The target was an SPW repeat-containing protein from Alphaproteobacteria.

Target sequence: MNIKLLCRINGVWVALNGLSAFIMPDMWFEMAGYTGSPAAYAAAQGFGVAAIALGLISWRSVDIAGEAINSYGQLFGIVWTLFILLTLYQMMTGLFTGPPAYFNLIAGLILASAFFYYSRKTE

Starting minibinder sequence: DIKKEKPLTSVAIIQITVLLNKAIFSLAIYIDKENDPDNSEEEKKKSKAAAEVMIVIIEAAQTIIEELEEYREELEEEEEA

Predicted complex (target, then binder):
């Protein structure tokens, strides 16, 4: 495992999450115990587009970052940390519950930890 | 170095944009839960508080994006000079 492979994996993961929010936002609403409103549907699709774009950037960072690849990794680690904090808040307020919430939390913890660890390596 | 900072600033803008959109998505759900007559008064109160937190996050993210965009424009001007 190295920072470049991690950026490729992260790119696919983030893009798949974005795609799911764009194509099937009802899956996300069902996890929240909620029937989507038109506004919530549009908001899910907006998040989906943004996440797909970030996933593509993460995938492409391997080829375009050059000497800055570790700085890209640190930025990705920071973003995953922010999403972990948000996920924890939403679990506390009851928006995300059950196995999907735990899966997102664990995935975020793994990715954030990996980005901070491998972005400090120069070997 | 301007060549390294400009691409990093662009990546940062997109990362904050993802956070912004997640907060907007969450806000929409919390508002719907606040207005749902089938929800308990306690749940409605919690949803209202969470919506207010999302609004703060949205405003902060918008401000950060604007500041990053201004910084990126300054880098572009320095590159052309």
């Amino acid at each position: 495992m190295n920072i470049k492979l991690l950026c490729r994996i992260n790119g696919v993961w983030v893009a798949l999450n974005g795609l799911s929010a764009f194509i099937m936002p009802d899956m996300w609403f069902e996890m929240a115990g909620y029937t989507g409103s038109p506004a919530a549907y549009a908001a899910a699709q907006g998040f989906g587009v943004a996440a797909i774009a970030l996933g593509l950037i993460s995938w492409r960072s391997v080829d375009i970052a050059g000497e800055a690849i570790n700085s890209y990794g640190q930025l990705f680690g920071i973003v995953w940390t922010l999403f972990i904090l948000l996920t924890l808040y939403q679990m506390m307020t009851g928006l995300f519950t059950g196995p999907p919430a735990y899966f997102n939390l664990i995935a975020g913890l793994i990715l954030a930890s990996a980005f901070f660890y491998y972005s400090r390596k120069t070997e | 170095d301007i060549k390294k900072e400009k691409p990093l600033t662009s990546v940062a803008i997109i990362q904050i944009t993802v956070l912004l959109n997640k907060a907007i998505f969450s806000l929409a759900i919390y508002i719907d839960k606040e207005n749902d007559p089938d929800n308990s008064e306690e749940e409605k109160k919690k949803s209202k508080a969470a919506a207010e937190v999302m609004i703060v996050i949205i405003e902060a993210a918008q401000t950060i994006i604007e500041e990053l965009e201004e910084y990126r424009e300054e880098l572009e001007e320095e590159e052309e000079a």

All structures and changes in binding described here were computed, and none was checked by experiment.

## Design 1: position 19

The first edit put phenylalanine in place of the binder's Leu19, a first-helix residue that only grazed target Leu82 and Phe83. In the prediction, this looked like an improvement on the start. The ring settled against both residues and reached target Leu86, probably filling a hydrophobic patch better than leucine had. This design became the parent, the best so far and the basis for further edits.

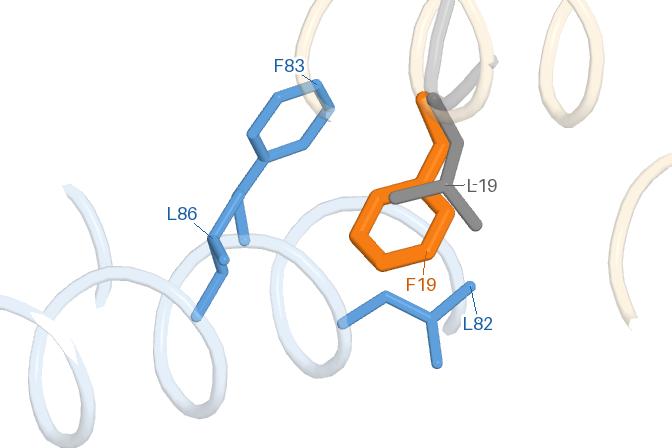
Phenylalanine (orange) in place of Leu19 (gray), with target Leu82, Phe83 and Leu86 (blue). Only one of the repeated predictions is pictured each time, with dashes for its possible hydrogen bonds; the text counts only contacts that most of the models share.

## Design 2: position 21

Glutamate went in place of Asn21, which lay against target Gly46 and Phe47. Predicted binding, set against the parent's, was equivalent. Glutamate kept both contacts and apparently found no partner for its charge, so the parent stayed.

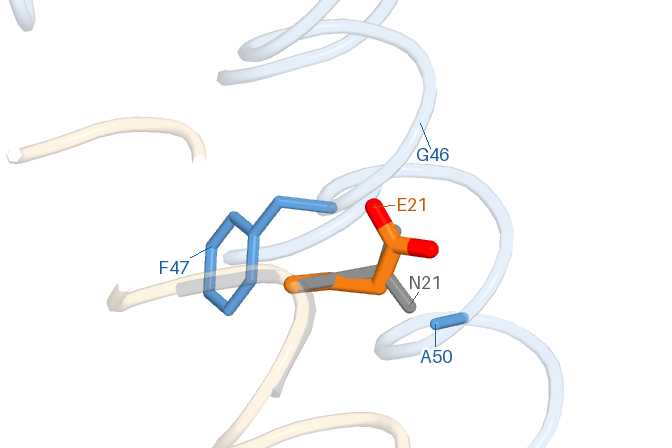
Glutamate in place of Asn21, with target Gly46, Phe47 and Ala50.

## Design 3: position 11

Alanine went in place of Val11, which rested on target Tyr72 and Leu75. Modelled engagement of the target waned. Alanine reached only Tyr72, suggesting that valine's two extra carbons supplied useful packing.

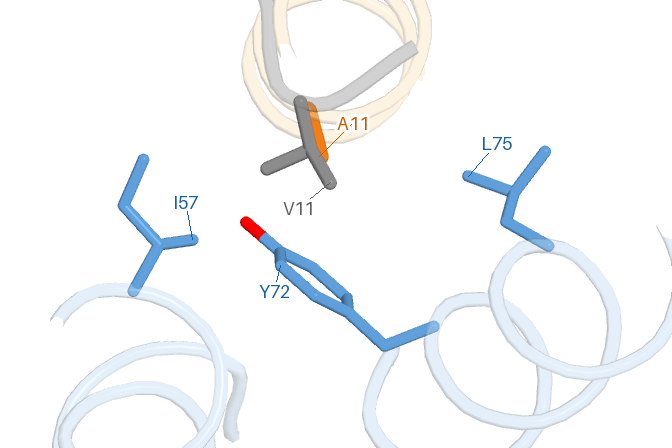
Alanine in place of Val11, with target Ile57, Tyr72 and Leu75.

## Design 4: positions 19, 22 and 46

This design had tyrosine in place of Phe19, valine in place of Lys22 and serine in place of Lys46. Phe19 had touched target Leu82, Phe83 and Leu86, and Lys22 target Phe47, Phe83 and Leu86; Lys46, on the second helix, had no lasting partner.

Together the edits were predicted to be very detrimental to binding. No reliable complex emerged, but a buried hydroxyl or the loss of lysine's long carbon chain could have been responsible.

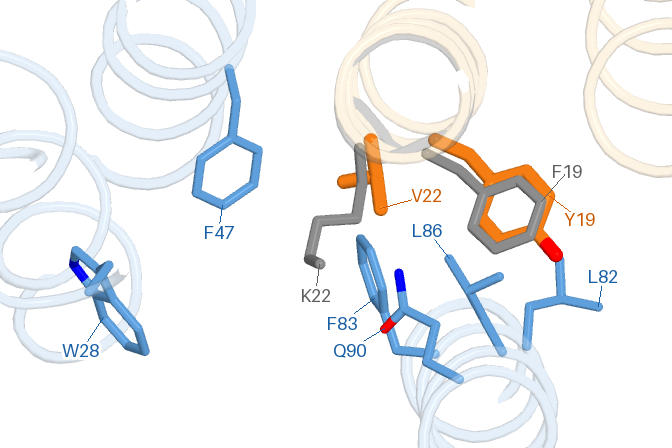
Valine in place of Lys22 and tyrosine in place of Phe19, with target Phe47, Phe83 and Leu86.

## Design 5: positions 12 and 25

Proline went in place of Ala12, which touched target Leu75, and leucine in place of Phe25, which sat among target Trp28, Phe29, Ala43 and Ala44. The result was a large loss in computed affinity.

Proline still met Leu75, while leucine traded target Trp28 for Ala40, and binder Lys4 lost its salt bridge to target Glu67. Proline, lacking a backbone NH, may have distorted the helix, though losing the aromatic ring could also have mattered.

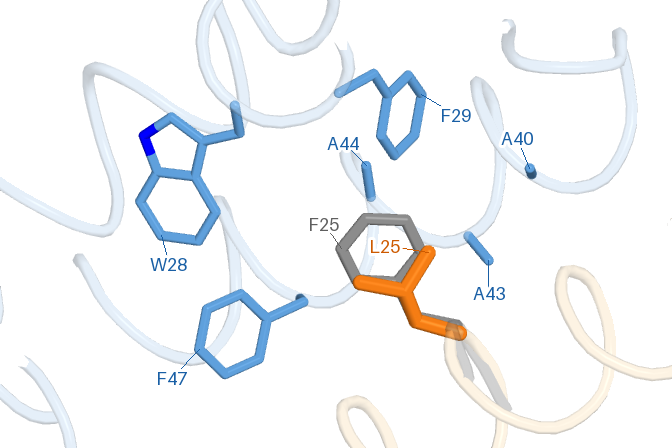
Leucine in place of Phe25, with target Trp28, Phe29 and Ala40.

## Design 6: positions 8 and 18

Lysine went in place of Leu8, which covered target Ser71, Tyr72 and Leu75, and isoleucine in place of Val18, which nestled among target Phe47, Ala50, Ala51, Leu54 and Phe83. The design was predicted to bind far worse than the parent, and its placement was uncertain. Either charge on a mostly nonpolar patch or crowding at position 18 was a plausible cause.

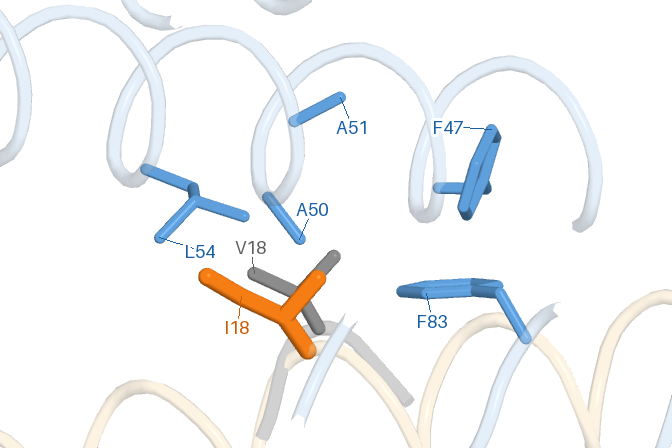
Isoleucine in place of Val18, with target Phe47, Ala50 and Leu54.

## Design 7: positions 12 and 15

Arginine went in place of both Ala12, beside target Leu75, and Gln15, which lay among target Leu54, Leu75, Phe76 and Val79. Frankly, the prediction looked like a long step backward. There was no trustworthy structure to inspect, but two long, charged side chains probably suited this hydrophobic surface poorly.

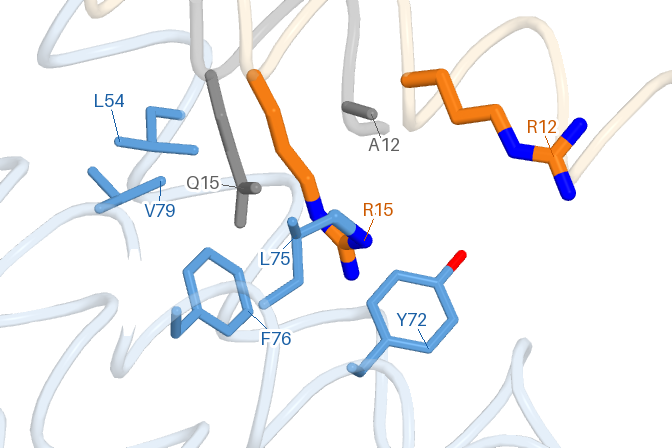
Arginine in place of Gln15 and Ala12, with target Leu54, Leu75, Phe76 and Val79.

## Design 8: positions 25 and 26

Tryptophan went in place of Phe25, in the pocket of target Trp28, Phe29, Ala43 and Ala44, and aspartate in place of Ser26, which hydrogen-bonded to target Gln90. Against the parent, predicted binding was stronger.

Tryptophan kept the old contacts and added target Ala21 and Phe47, while aspartate retained the bond to Gln90. Fuller packing or a charged hydrogen-bond acceptor might have helped; this design alone could not separate them. Both edits passed into the new parent.

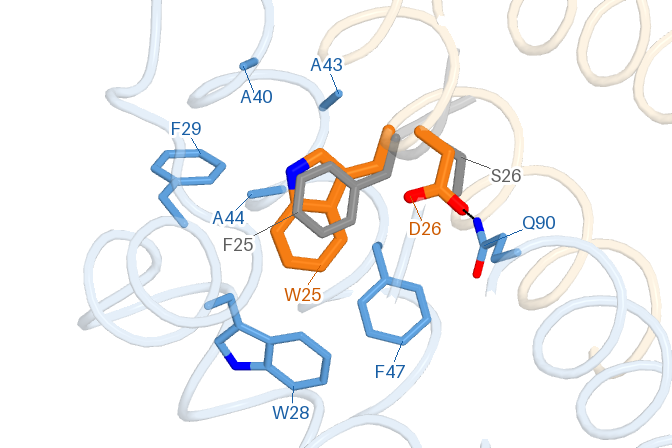
Tryptophan in place of Phe25 and aspartate in place of Ser26, with target Trp28, Phe29, Phe47 and Gln90.

## Design 9: positions 18, 29 and 50

The binder received leucine in place of Val18, alanine in place of Ile29 and glutamate in place of its own Ala50. Val18 had touched target Phe47, Ala50, Ala51 and Leu54, Ile29 target Phe29 and Tyr34, and the second-helix alanine target Leu95.

Computed engagement fell sharply, leaving no dependable bound arrangement. Crowding, lost packing against aromatic rings and charge beside a leucine were all possible reasons.

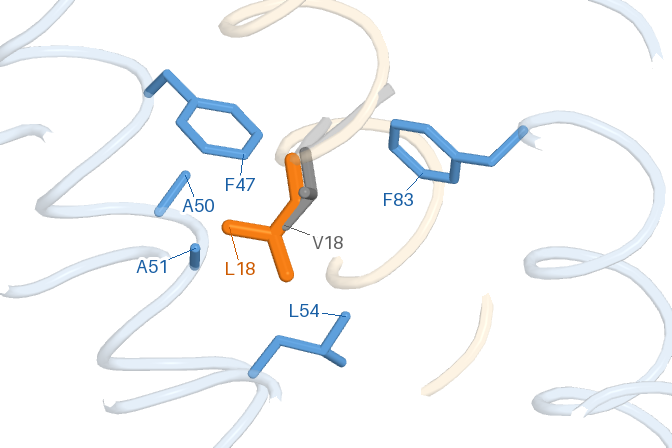
Leucine in place of Val18, overlaid on the parent's pose, with target Phe47, Ala50 and Leu54.

## Design 10: position 21

Glutamate was tried again in place of Asn21, which still touched target Gly46 and Phe47. Relative to the newer parent, the edit was predicted to be neutral for binding. Its contacts were unchanged, again suggesting indifference to this charge, and asparagine stayed.

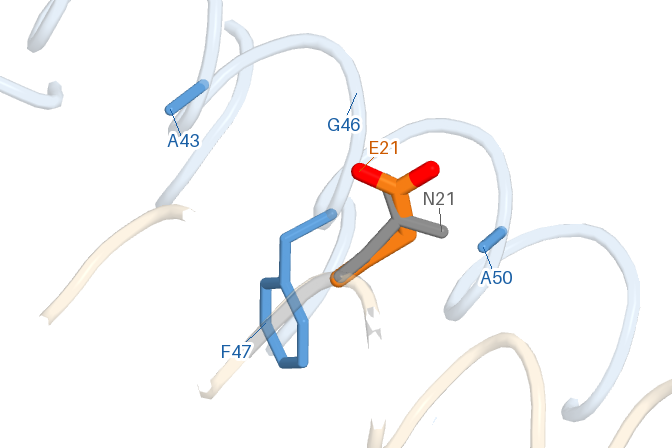
Glutamate in place of Asn21, with target Ala43, Gly46 and Phe47.

## Design 11: positions 15, 18 and 19

This design put phenylalanine in place of Gln15, isoleucine in place of Val18 and tyrosine in place of Phe19. Between them, the old residues had covered a hydrophobic stretch including target Phe47, Leu54, Val79 and Phe83.

Computed affinity showed a large loss, and the binder could not be placed reliably. Every edit added bulk, so overpacking seemed likely, though none could be singled out.

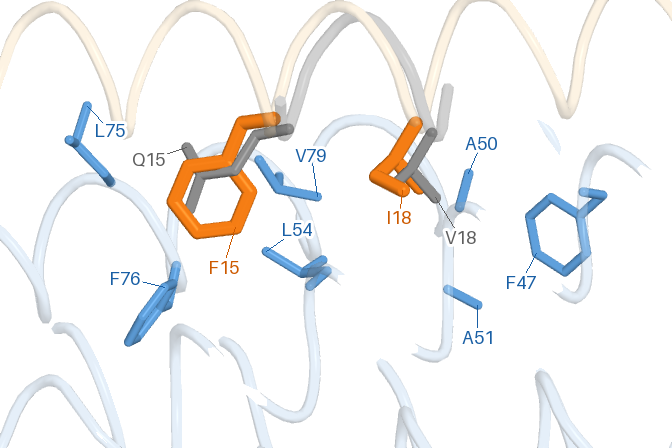
Isoleucine in place of Val18 and phenylalanine in place of Gln15, with target Phe47, Leu54 and Val79.

## Design 12: positions 8 and 32

Isoleucine went in place of Leu8, then touching target Ser71 and Tyr72, and asparagine in place of Asp32, which leaned on target Tyr34 and hydrogen-bonded to Ser37. The design was expected to bind worse than the parent.

Isoleucine added target Ala68 and Leu75. Asparagine left Tyr34 and bonded to the backbone of target Thr35 instead of to Ser37. Disturbing these loop contacts may have outweighed the extra packing.

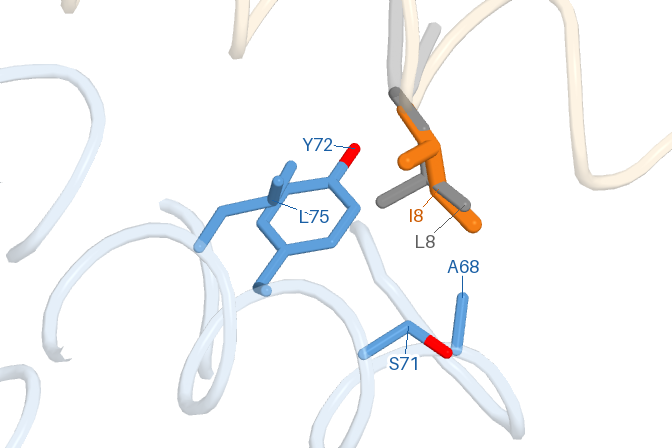
Isoleucine in place of Leu8, with target Ala68, Ser71, Tyr72 and Leu75.

## Design 13: position 25

Phenylalanine returned in place of Trp25, which touched target Ala21, Trp28, Phe29, Ala43, Ala44 and Phe47. In the prediction, this looked like a wash. The smaller ring gave up Ala21 and Phe47 at no evident cost, hinting that Asp26 mattered more to the gain in design 8. The parent kept tryptophan.

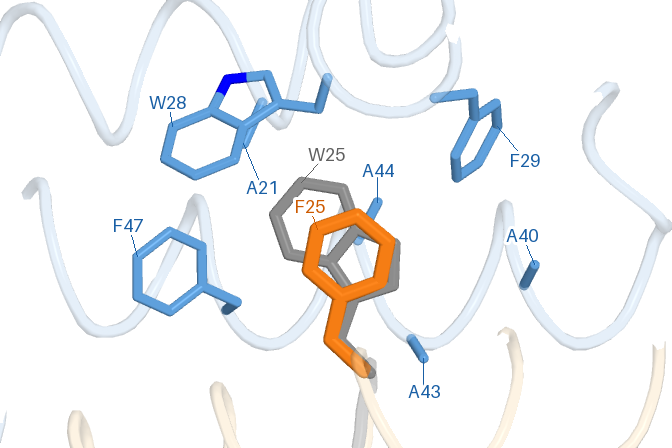
Phenylalanine in place of Trp25, with target Ala21, Trp28, Phe29 and Phe47.

## Design 14: positions 8, 25 and 32

Here isoleucine stood in place of Leu8, phenylalanine in place of Trp25 and glutamate in place of Asp32. On the target, the old residues had met Ser71 and Tyr72, the Trp28 pocket, and Tyr34 and Ser37, respectively. Compared with the parent, modelled binding was weaker.

Isoleucine added target Ala68, phenylalanine again lost target Ala21 and Phe47, and glutamate hydrogen-bonded to both Tyr34 and Ser37. These contacts did not explain the decline. Since phenylalanine alone had been neutral, suspicion fell on positions 8 and 32.

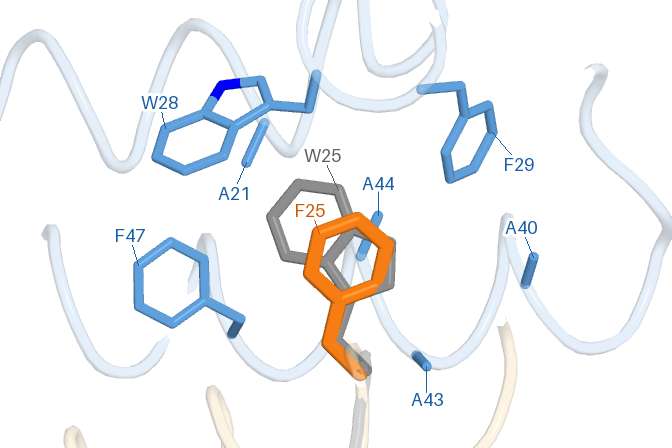
Phenylalanine in place of Trp25, with target Trp28, Phe29, Ala43 and Ala44.

## Design 15: positions 14, 18 and 33

Threonine went in place of Ile14, alanine in place of Val18 and phenylalanine in place of Lys33. Ile14 had touched target Leu54 and Ile57, and Val18 target Phe47, Ala50, Ala51 and Leu54. Lys33 had rested on target Tyr34 and hydrogen-bonded to the backbone of target Ala32.

Predicted engagement intensified. Threonine added target Ala53, alanine touched only Ala50, and phenylalanine lay against Tyr34. Binder Gln15 also gained a hydrogen bond to the backbone of target Leu75. Smaller side chains may have let the helix sit closer, or the paired aromatic rings may have helped. All three edits entered the new parent, their separate effects unknown.

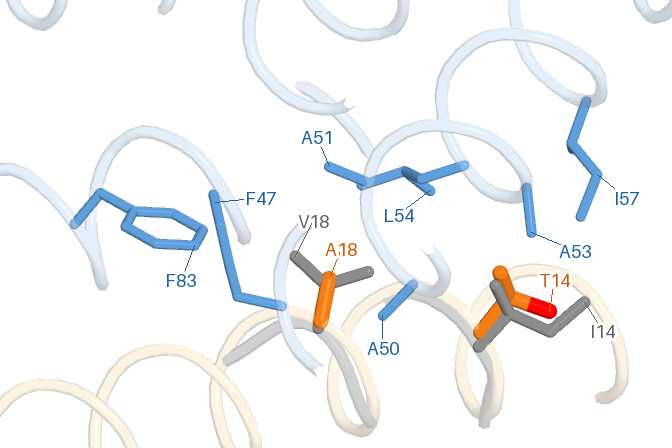
Alanine in place of Val18 and threonine in place of Ile14, with target Ala50, Ala53, Leu54 and Ile57.

## Design 16: positions 7, 24 and 32

This design had arginine in place of Pro7, histidine in place of Ile24 and proline in place of Asp32. Pro7 and Ile24 had merely brushed target Tyr72 and Ala43, respectively, whereas Asp32 hydrogen-bonded to target Tyr34 and Ser37.

The combination was predicted to harm binding severely, and gave no credible complex. Proline could not supply aspartate's hydrogen bonds and might have broken the helix, although the other edits remained suspects.

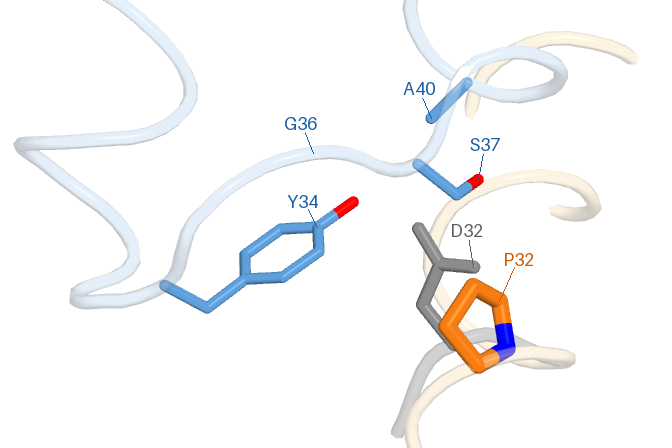
Proline in place of Asp32, overlaid on the parent's pose, with target Tyr34 and Ser37.

## Design 17: position 15

Alanine went in place of Gln15, which touched target Leu54, Leu75, Phe76 and Val79 and bonded to the Leu75 backbone. The outcome was a loss in predicted affinity. Alanine retained only Leu54 and Val79, so glutamine probably contributed through both its reach and its amide.

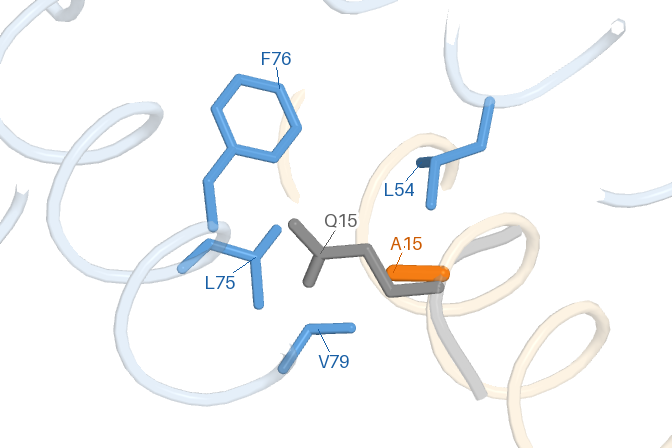
Alanine in place of Gln15, with target Leu54, Leu75, Phe76 and Val79.

## Design 18: position 4

Leucine went in place of Lys4, which formed a salt bridge with target Glu67 at one end of the interface. The design was computed to bind far worse than the parent. Leucine found no stable contact, pointing to the lost charge pair as the cause.

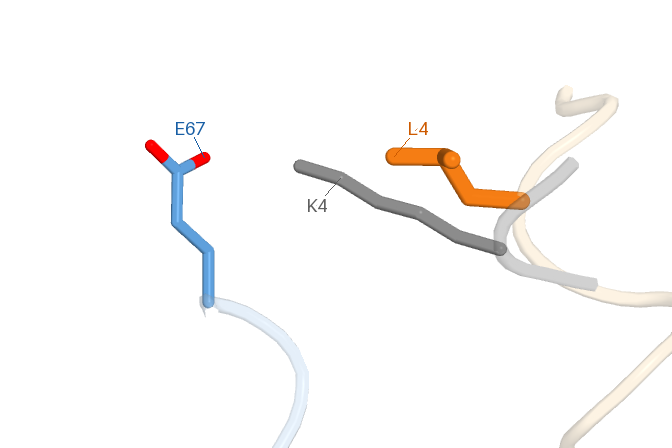
Leucine in place of Lys4, with target Glu67.

## Design 19: positions 11 and 46

Alanine went in place of Val11, which touched target Ile57, Tyr72 and Leu75, and arginine in place of Lys46, which skimmed target Thr93 and Leu95. The prediction looked like a big step backward.

Arginine hydrogen-bonded to the Thr93 backbone, but alanine kept only Tyr72, and binder Gln15 lost its bond to Leu75. Given design 3, the smaller residue at position 11 probably explained at least part of the loss.

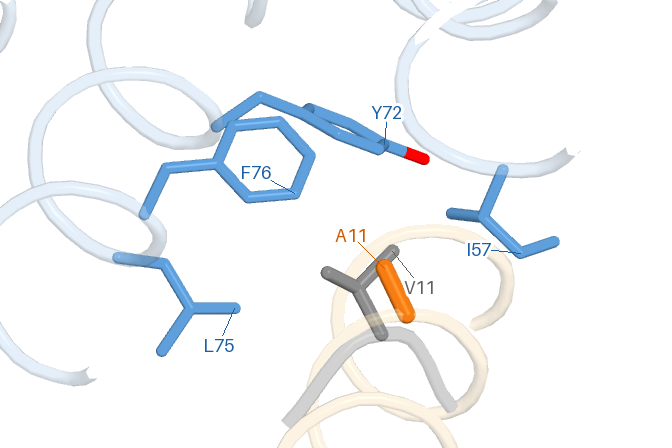
Alanine in place of Val11, with target Ile57, Tyr72 and Leu75.

## The final design

Design 15 was the best overall and was predicted to bind far better than the start, with a confidently modelled interface. It carried Thr14, Ala18, Phe19, Trp25, Asp26 and Phe33.

Final sequence: DIKKEKPLTSVAITQITAFLNKAIWDLAIYIDFENDPDNSEEEKKKSKAAAEVMIVIIEAAQTIIEELEEYREELEEEEEA

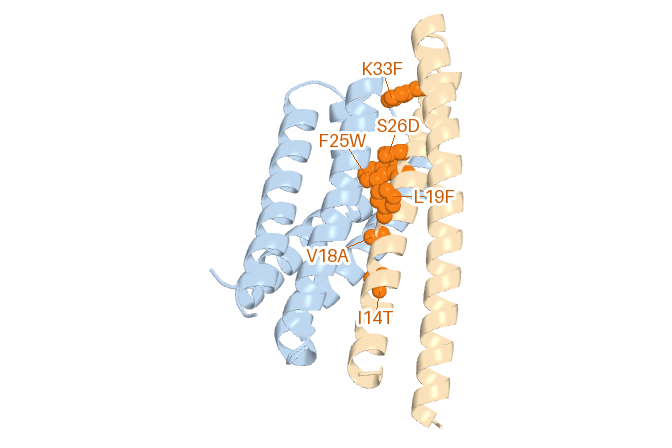
The final complex, with the target pale blue, the binder pale orange and side chains changed from the start as orange spheres.

## What this target wanted

The predictions favored a long first helix laid across a hydrophobic surface, supported by second-helix Val53 and Met54 against target Tyr89. On the binder, they preferred valine to alanine at position 11 and phenylalanine to leucine at 19, and accepted either phenylalanine or tryptophan at 25. A small residue at 18, threonine at 14 and phenylalanine at 33 were favored as a group.

They also favored polar anchors along that helix: Lys4 paired with target Glu67, Gln15 with the backbone of target Leu75, Asp26 with target Gln90, and Asp32 with target Tyr34 and Ser37. Position 21 tolerated asparagine or glutamate.

The clearest things to avoid, each predicted from a single edit, were removing the charge at 4 and trimming 11 or 15 to alanine. Prolines at 12 or 32, positive charges at 8, 12 or 15, residues larger than valine at 18, tyrosine at 19 and replacements for Leu8 or Asp32 also fared poorly, though only ever alongside other edits.